The target is the bacterial UPF0102 protein DMD41_03130, or possibly one domain of it. The site is a stretch of β-strand with neighbouring loops and helices, where hydrophobic side chains lie among several arginines.

Target sequence: MRSGLRSDPQEWTDERHRQGLAGERQAIRYLQSRGWFVLAHRFRMGRTEIDLVARRGRLVAFIEVKARRSDAFGSPLEAVTGAKRRELVKAARAWVDRLGRPTDVYRFDCIALTGDRLEHLEDAFRPGWR

The binder is a nanobody (VHH), numbered sequentially along its chain rather than by an antibody scheme.

Starting sequence: DVQLVESGGGLVQPGGSLRLSCAASESISDYGVMAWYRQGPGEQRELVAVIFLDGGTIYADSVKGRFTISRDNAKNMVYLLMSNLRPEDTAVYYCNRVEQGPWGQGTQVTVSS

Predicted structure:
């Protein structure tokens, strides 16, 4: 029997990262099937990371992907806190400044995954605060 | 993080061409935008070229029309074709995702007559 036990925090973080990757790949396939071009996966700015950046026409969406257990309660939107939203806006601003096209319009979305179900919540957290 | 190894640099005369290569340790089709940066003697590292997952590109004004970034996701490779090289293109060239480190060792390009 091979032991894969890892107790140090860095190795624990790597395991969470790999688990989240499967959900993000599922979200990528969904987006592509709906006519989106995925521009970036895990776009980092400092310590902040945007899970997906995708384009359809002139629309560029900054997308947070959240995996939920089947027994979870509450809205998928509750998983994106005010603090997280502020960090996402910072990373998105960096995208716009460095990589944006003049004709692009921007939106923040959430994709929630519960088992094999996928919910795409367009314009999830951008009303009036940016 | 993906590990990236740059190669293809060298000494070239002004007006010459080089193709830089960047080998990735894992699939880059899952990791988004790729870029080339450069750092000249006594200068800060600067963004040179960007390629998105969909193949779109952005170039720094100083290299526009002379450099071409491309990617081969099946081979996990990113390339920078540099043409009409000038002495001011002399730098260590780095491949990375569009963000701060960790950086590889880079590949030296020297343009001198």
């Amino acid at each position: 029997m091979r032991s894969g036990l890892r107790s140090d925090p860095q190795e624990w973080t790597d395991e969470r990262h790999r688990q989240g990757l499967a959900g993000e790949r599922q979200a990528i396939r969904y987006l592509q099937s709906r006519g989106w071009f995925v521009l970036a996966h895990r776009f980092r700015m400092g310590r902040t990371e945007i899970d997906l950046v995708a384009r359809r026409g002139r629309l560029v969406a900054f997308i947070e992907v959240k995996a939920r257990r089947s027994d979870a309660f509450g809205s998928p939107l509750e998983a994106v806190t005010g603090a997280k939203r502020r960090e996402l806006v910072k990373a998105a601003r960096a995208w716009v400044d460095r990589l944006g096209r003049p004709t692009d319009v921007y939106r923040f979305d959430c994709i929630a995954l519960t088992g094999d179900r996928l919910e795409h919540l367009e314009d999830a957290f951008r009303p009036g605060w940016r | 993080d993906v590990q990236l190894v740059e190669s293809g640099g060298g000494l070239v005369q002004p007006g010459g061409s080089l193709r830089l290569s960047c080998a990735a340790s894992e699939s880059i089709s899952d990791y988004g935008v790729m870029a080339w940066y450069r750092q000249g003697p006594g200068e800060q590292r600067e963004l040179v070229a960007v390629i998105f997952l969909d193949g779109g590109t952005i170039y720094a004004d100083s290299v526009k029309g002379r450099f071409t970034i491309s990617r081969d996701n099946a081979k996990n490779m990113v390339y920078l074709l540099m043409s009409n090289l000038r002495p001011e293109d002399t730098a260590v060239y780095y491949c990375n995702r569009v963000e701060q480190g960790p950086w590889g060792q880079g590949t030296q390009v020297t343009v001198s007559s």

All structures and binding outcomes here are computational predictions, not measurements.

In the starting design, CDR1 residue D30 forms a salt bridge with target R25, and V33 rests on target A40 and F43. In and around CDR2, V50, F52 and I58 gather at target L99, L53 pairs its backbone with target L39, and D54 lies against target F37. In CDR3, E99 touches target R44, which also has the like-charged binder R97 nearby.

Mutant 1 combines V50P and L53P and is predicted to strengthen binding. P50 keeps the contact with target L99. P53, lacking an amide hydrogen, gives up the backbone bond to target L39 and instead lies against it and F37. The pose shifts: binder V33 now bonds to the L39 backbone, and binder D54 gains a salt bridge with target R101. The D30 salt bridge disappears, as does the close approach of binder R97 to target R44. Neither proline can be credited alone, and both enter the running best.

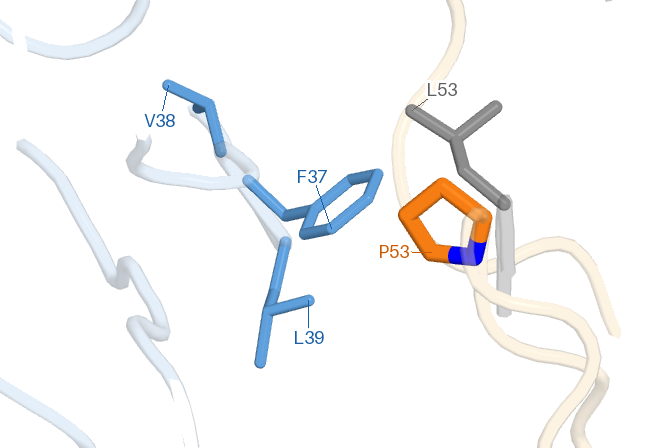
L53P near target F37, V38 and L39, with the designs superimposed, the old side chain gray, the new one orange and target residues blue. The close-ups each come from a single predicted structure, whose polar contacts are dashed; the discussion ignores those that don't recur across predictions.

Mutant 2 carries F52Y, and the predicted effect is negative. The phenylalanine sits against target L39 and L99. Tyrosine keeps L39, reaches target R101 and hydrogen-bonds to the L99 backbone, but no longer packs against that leucine. The polar bond apparently does not repay the lost hydrophobic contact, and F52 stays.

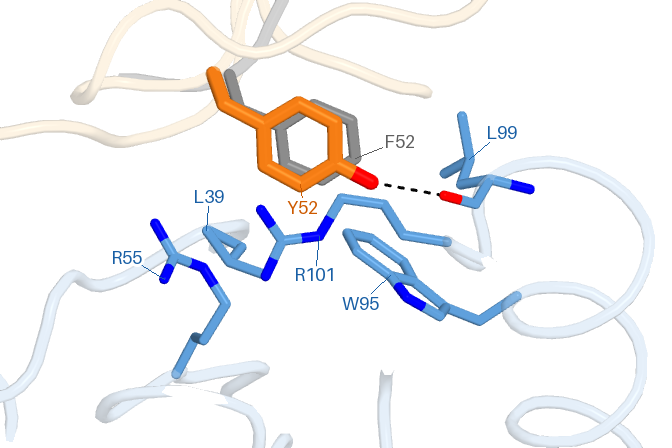
F52Y with target L39, R55, W95, L99 and R101.

Mutant 3, V33I with E99L, is predicted to weaken binding sharply. V33 had paired with target L39, while E99 lay on target F43 and M45 and formed a salt bridge with target R98. The model cannot place the mutant reliably. Crowding at position 33 or an oily side chain at binder position 99 could be responsible, and neither is kept.

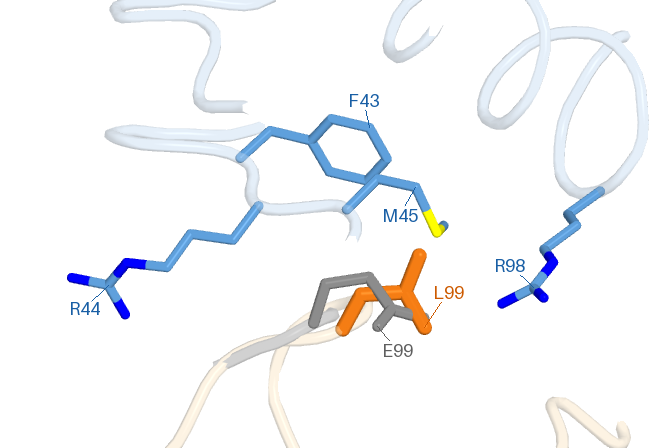
E99L with target F43, R44, M45 and R98.

In mutant 4, D54Y has a strongly negative predicted effect. The aspartate touches target F37 and forms salt bridges with target R55 and R101. A bulky neutral ring cannot replace that charge pairing, which may explain why no dependable binding pose emerges.

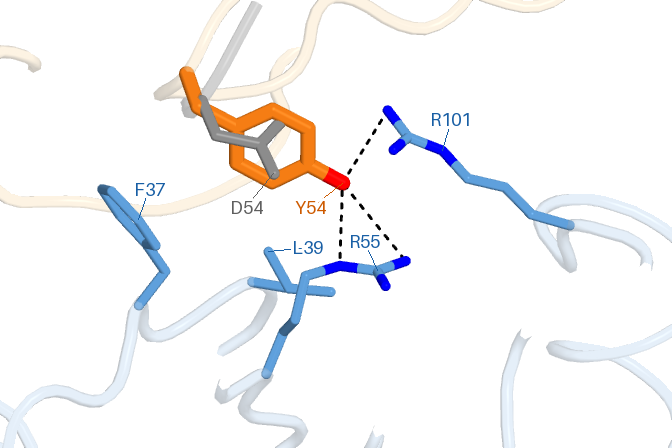
D54Y with target F37, L39, R55 and R101.

Mutant 5 introduces V98I in CDR3 and leaves predicted binding essentially unchanged. Both side chains contact target L99, so the extra carbon seems to be tolerated without adding anything. The running best retains valine.

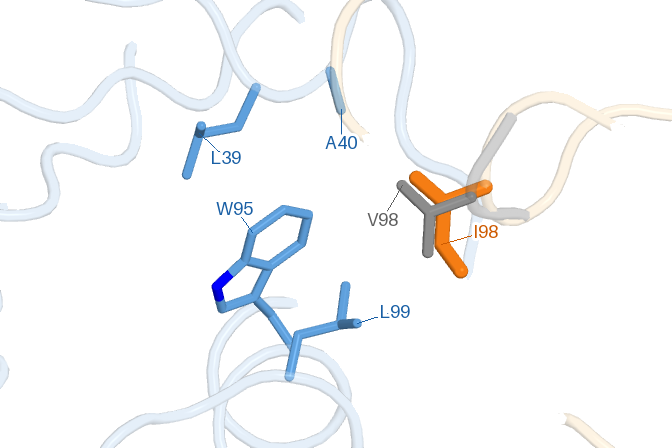
V98I with target L39, A40, W95 and L99.

For mutant 6, G32P in CDR1, predicted binding is much weaker. The glycine only grazes target V38 and L39, yet proline leaves the complex without a convincing arrangement. Contacts do not explain this, though the loop may need glycine's conformational freedom or its amide hydrogen.

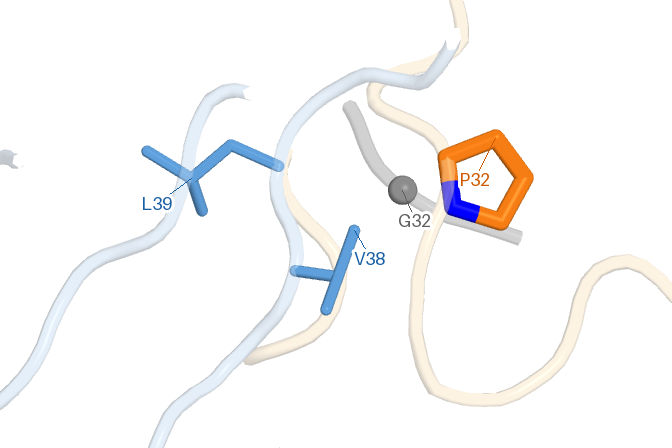
G32P with target V38 and L39.

Mutant 7 pairs D30E with E99G, and the predicted effect is positive. Position 30 makes no persistent contact with either acid. G99 surrenders the salt bridge to target R98 and the packing on target F43 and M45, but forms a backbone hydrogen bond with target R44. Binder V98 also reaches target W95. Removing the side chain may let CDR3 settle closer, although the mutations are not tested separately. Both are carried forward.

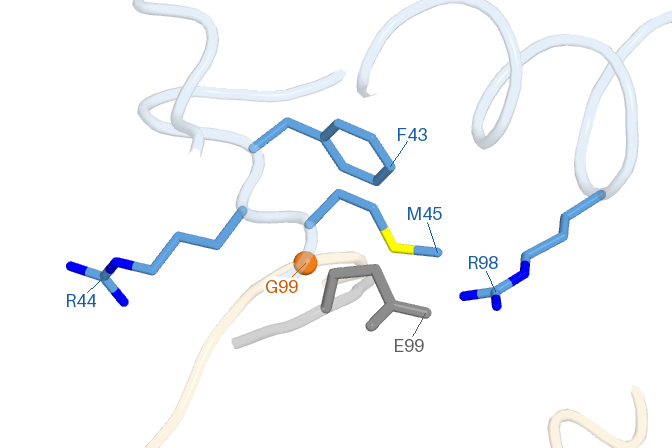
E99G with target F43, R44, M45 and R98.

Mutant 8, F52Y with P53I, is predicted to weaken binding greatly. Both original residues lean on target L39, and F52 also on target L99, whereas the mutant has no well-defined pose. Tyrosine was already unfavorable in mutant 2, and a β-branched neighbour may compound the problem.

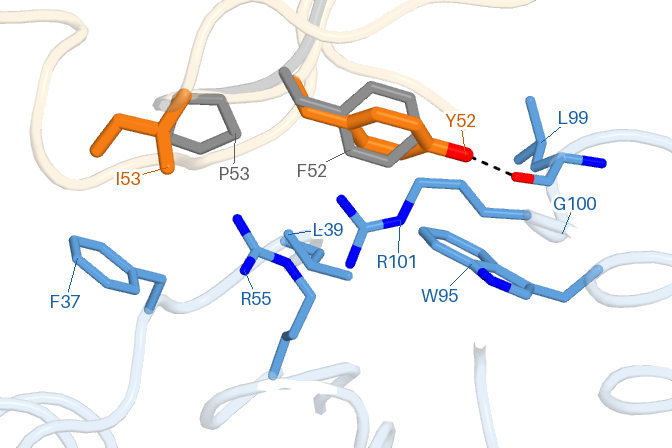
F52Y and P53I with target F37, L39, R55, W95, L99, G100 and R101.

With D54K, mutant 9 suffers a large drop in predicted binding. Lysine puts a positive charge where aspartate paired with target R55 and R101. Repulsion is a likely reason that the binder can no longer be docked with confidence.

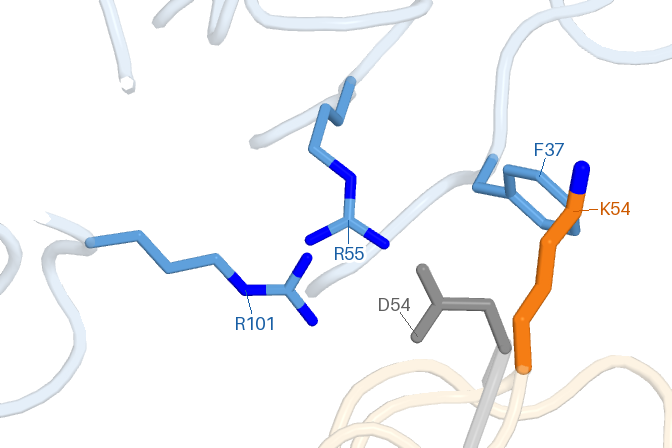
D54K with target F37, R55 and R101, with the designs superimposed.

Mutant 10 carries D54Q and G99A, and the predicted effect is strongly negative. Glutamine removes the charge facing the same target arginines, while alanine adds a methyl group where the binder backbone meets target R44. No reliable pose results. The blame cannot be divided, but this agrees with the other replacements of D54.

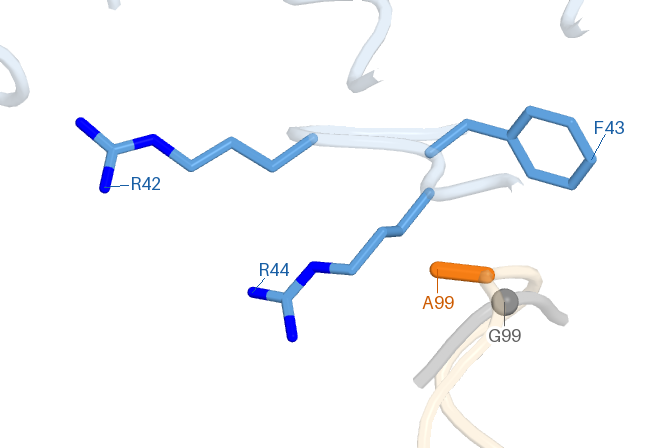
G99A with target R42, F43 and R44.

In mutant 11, P53L is predicted to strengthen binding substantially. Proline only touched target L39, whereas the restored leucine covers both V38 and L39 and regains the backbone bond to L39. The pose shifts again: binder Y31 settles on target H41 and R42, and binder G32 bonds to the H41 backbone. Binder V33 leaves target L39, and binder I58 leaves target L99. Recovering an amide hydrogen probably helps the binder line up along the target strand, and shows that a mutation from a favorable pair can be worth reversing. This becomes the running best.

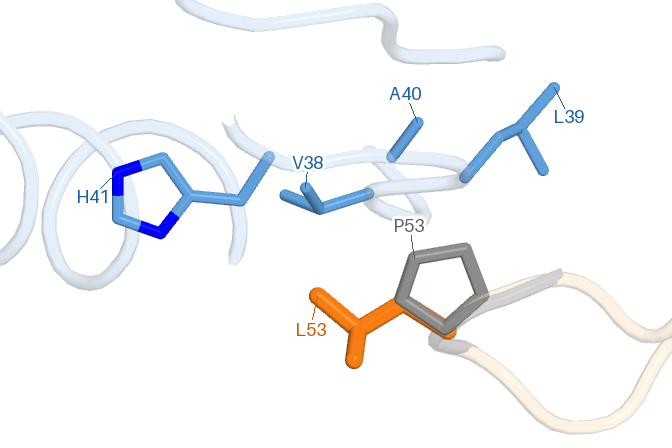
P53L with target V38, L39, A40 and H41, with the designs superimposed.

Mutant 12 combines F52H and G99R, which are predicted to weaken binding severely. F52 now nestles among target L39, W95 and L99, a hydrophobic cluster likely to suit histidine poorly. G99 only brushes target R44, M45 and G46, and arginine would bring bulk and like charge to that spot. Either could account for the lack of a credible pose.

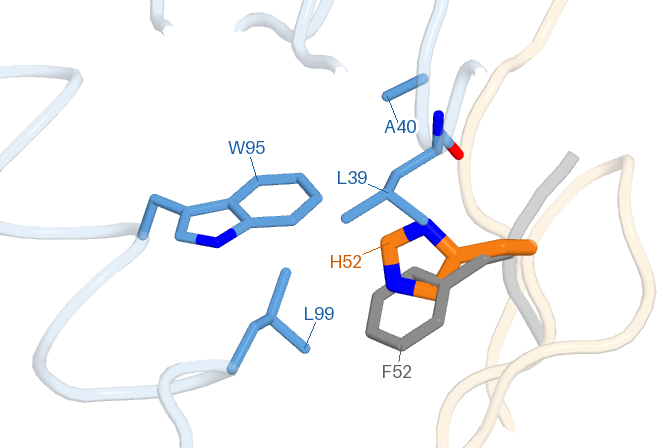
F52H with target L39, A40, W95 and L99, with the designs superimposed.

For mutant 13, Y31D with Q100Y, the predicted effect is large and negative. Y31 had spread across target L21, H41 and R42, but aspartate makes only a backbone bond to H41. Q100 had lain against target R44 and hydrogen-bonded to its backbone, while tyrosine finds no lasting contact. Both CDR1 and CDR3 thus lose support, and either loss may matter.

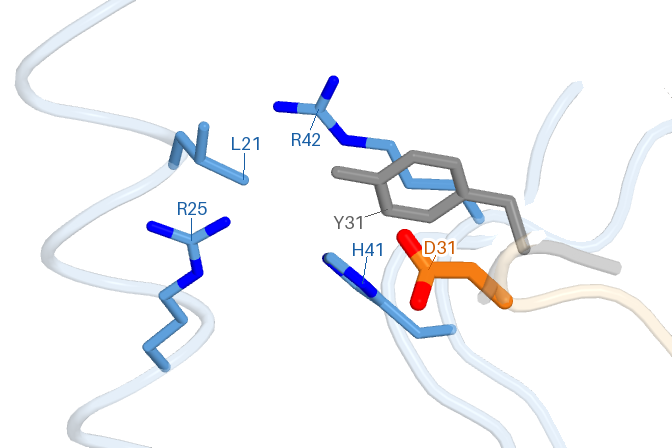
Y31D with target L21, R25, H41 and R42.

Mutant 14, P50T with Q100K, is expected to bind far more weakly. Threonine puts a hydroxyl where proline met target L99, and lysine places a positive charge beside target R44. Both are plausible liabilities, but with the pose uncertain neither can be singled out.

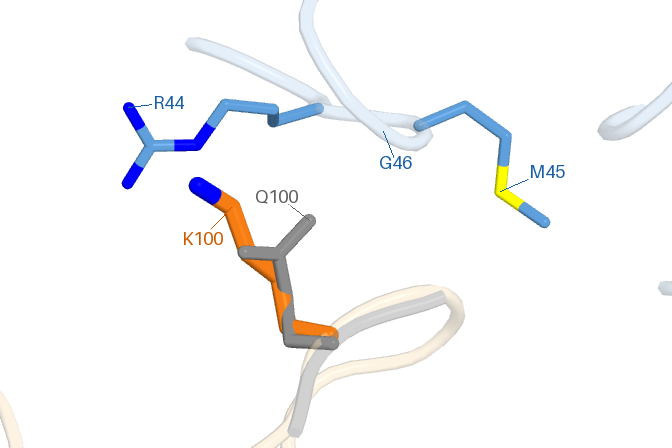
Q100K with target R44, M45 and G46, with the designs superimposed.

In mutant 15, V33L is predicted to weaken binding markedly. Valine now fits against target W95 and L99, and leucine yields no trustworthy complex. Space here appears limited, which is also consistent with the isoleucine in mutant 3.

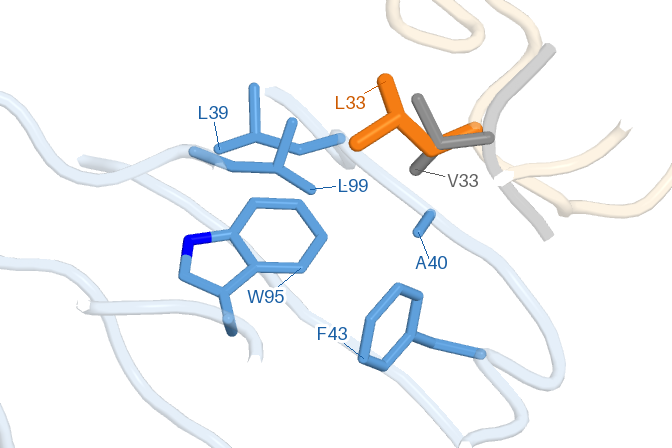
V33L with target L39, A40, F43, W95 and L99, with the designs superimposed.

The best design overall is mutant 11, which differs from the start by D30E, V50P and E99G. Its interface is modelled with confidence, and its predicted binding is far stronger than that of the starting design.

Final sequence: DVQLVESGGGLVQPGGSLRLSCAASESISEYGVMAWYRQGPGEQRELVAPIFLDGGTIYADSVKGRFTISRDNAKNMVYLLMSNLRPEDTAVYYCNRVGQGPWGQGTQVTVSS

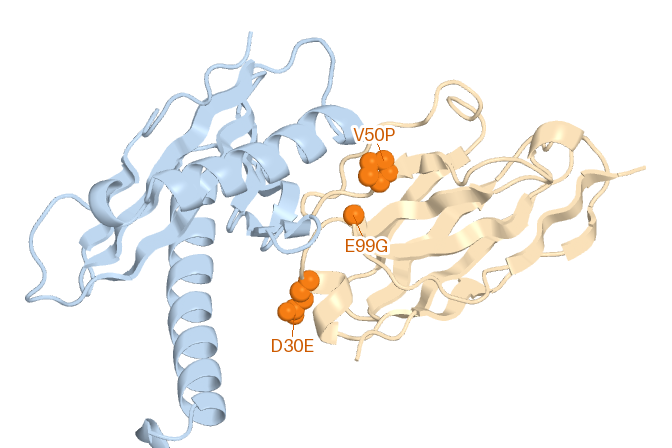
The final complex, with the target pale blue, the binder pale orange and side chains that differ from the start as orange spheres.

The predictions favor a binder that pairs its backbone with the target's V38 to R42 segment while covering the hydrophobic patch around target L39, W95 and L99. Binder G32, L53 and D54 supply the backbone bonds, so glycine at 32 and leucine at 53 are preferred to proline. The patch suits a compact valine at 33, proline at 50, phenylalanine at 52, and valine or isoleucine at 98. Aspartate is favored at 54, although its salt bridges belong to an earlier pose and it finally rests on target F37. At the edges, Y31 covers target L21, H41 and R42, while a small G99 and a neutral, polar Q100 suit the region around target R44, on evidence from paired mutations only. The changes to avoid are extra bulk at 33, polar rings at 52, loss of the acid at 54, and positive charges facing the target's arginines.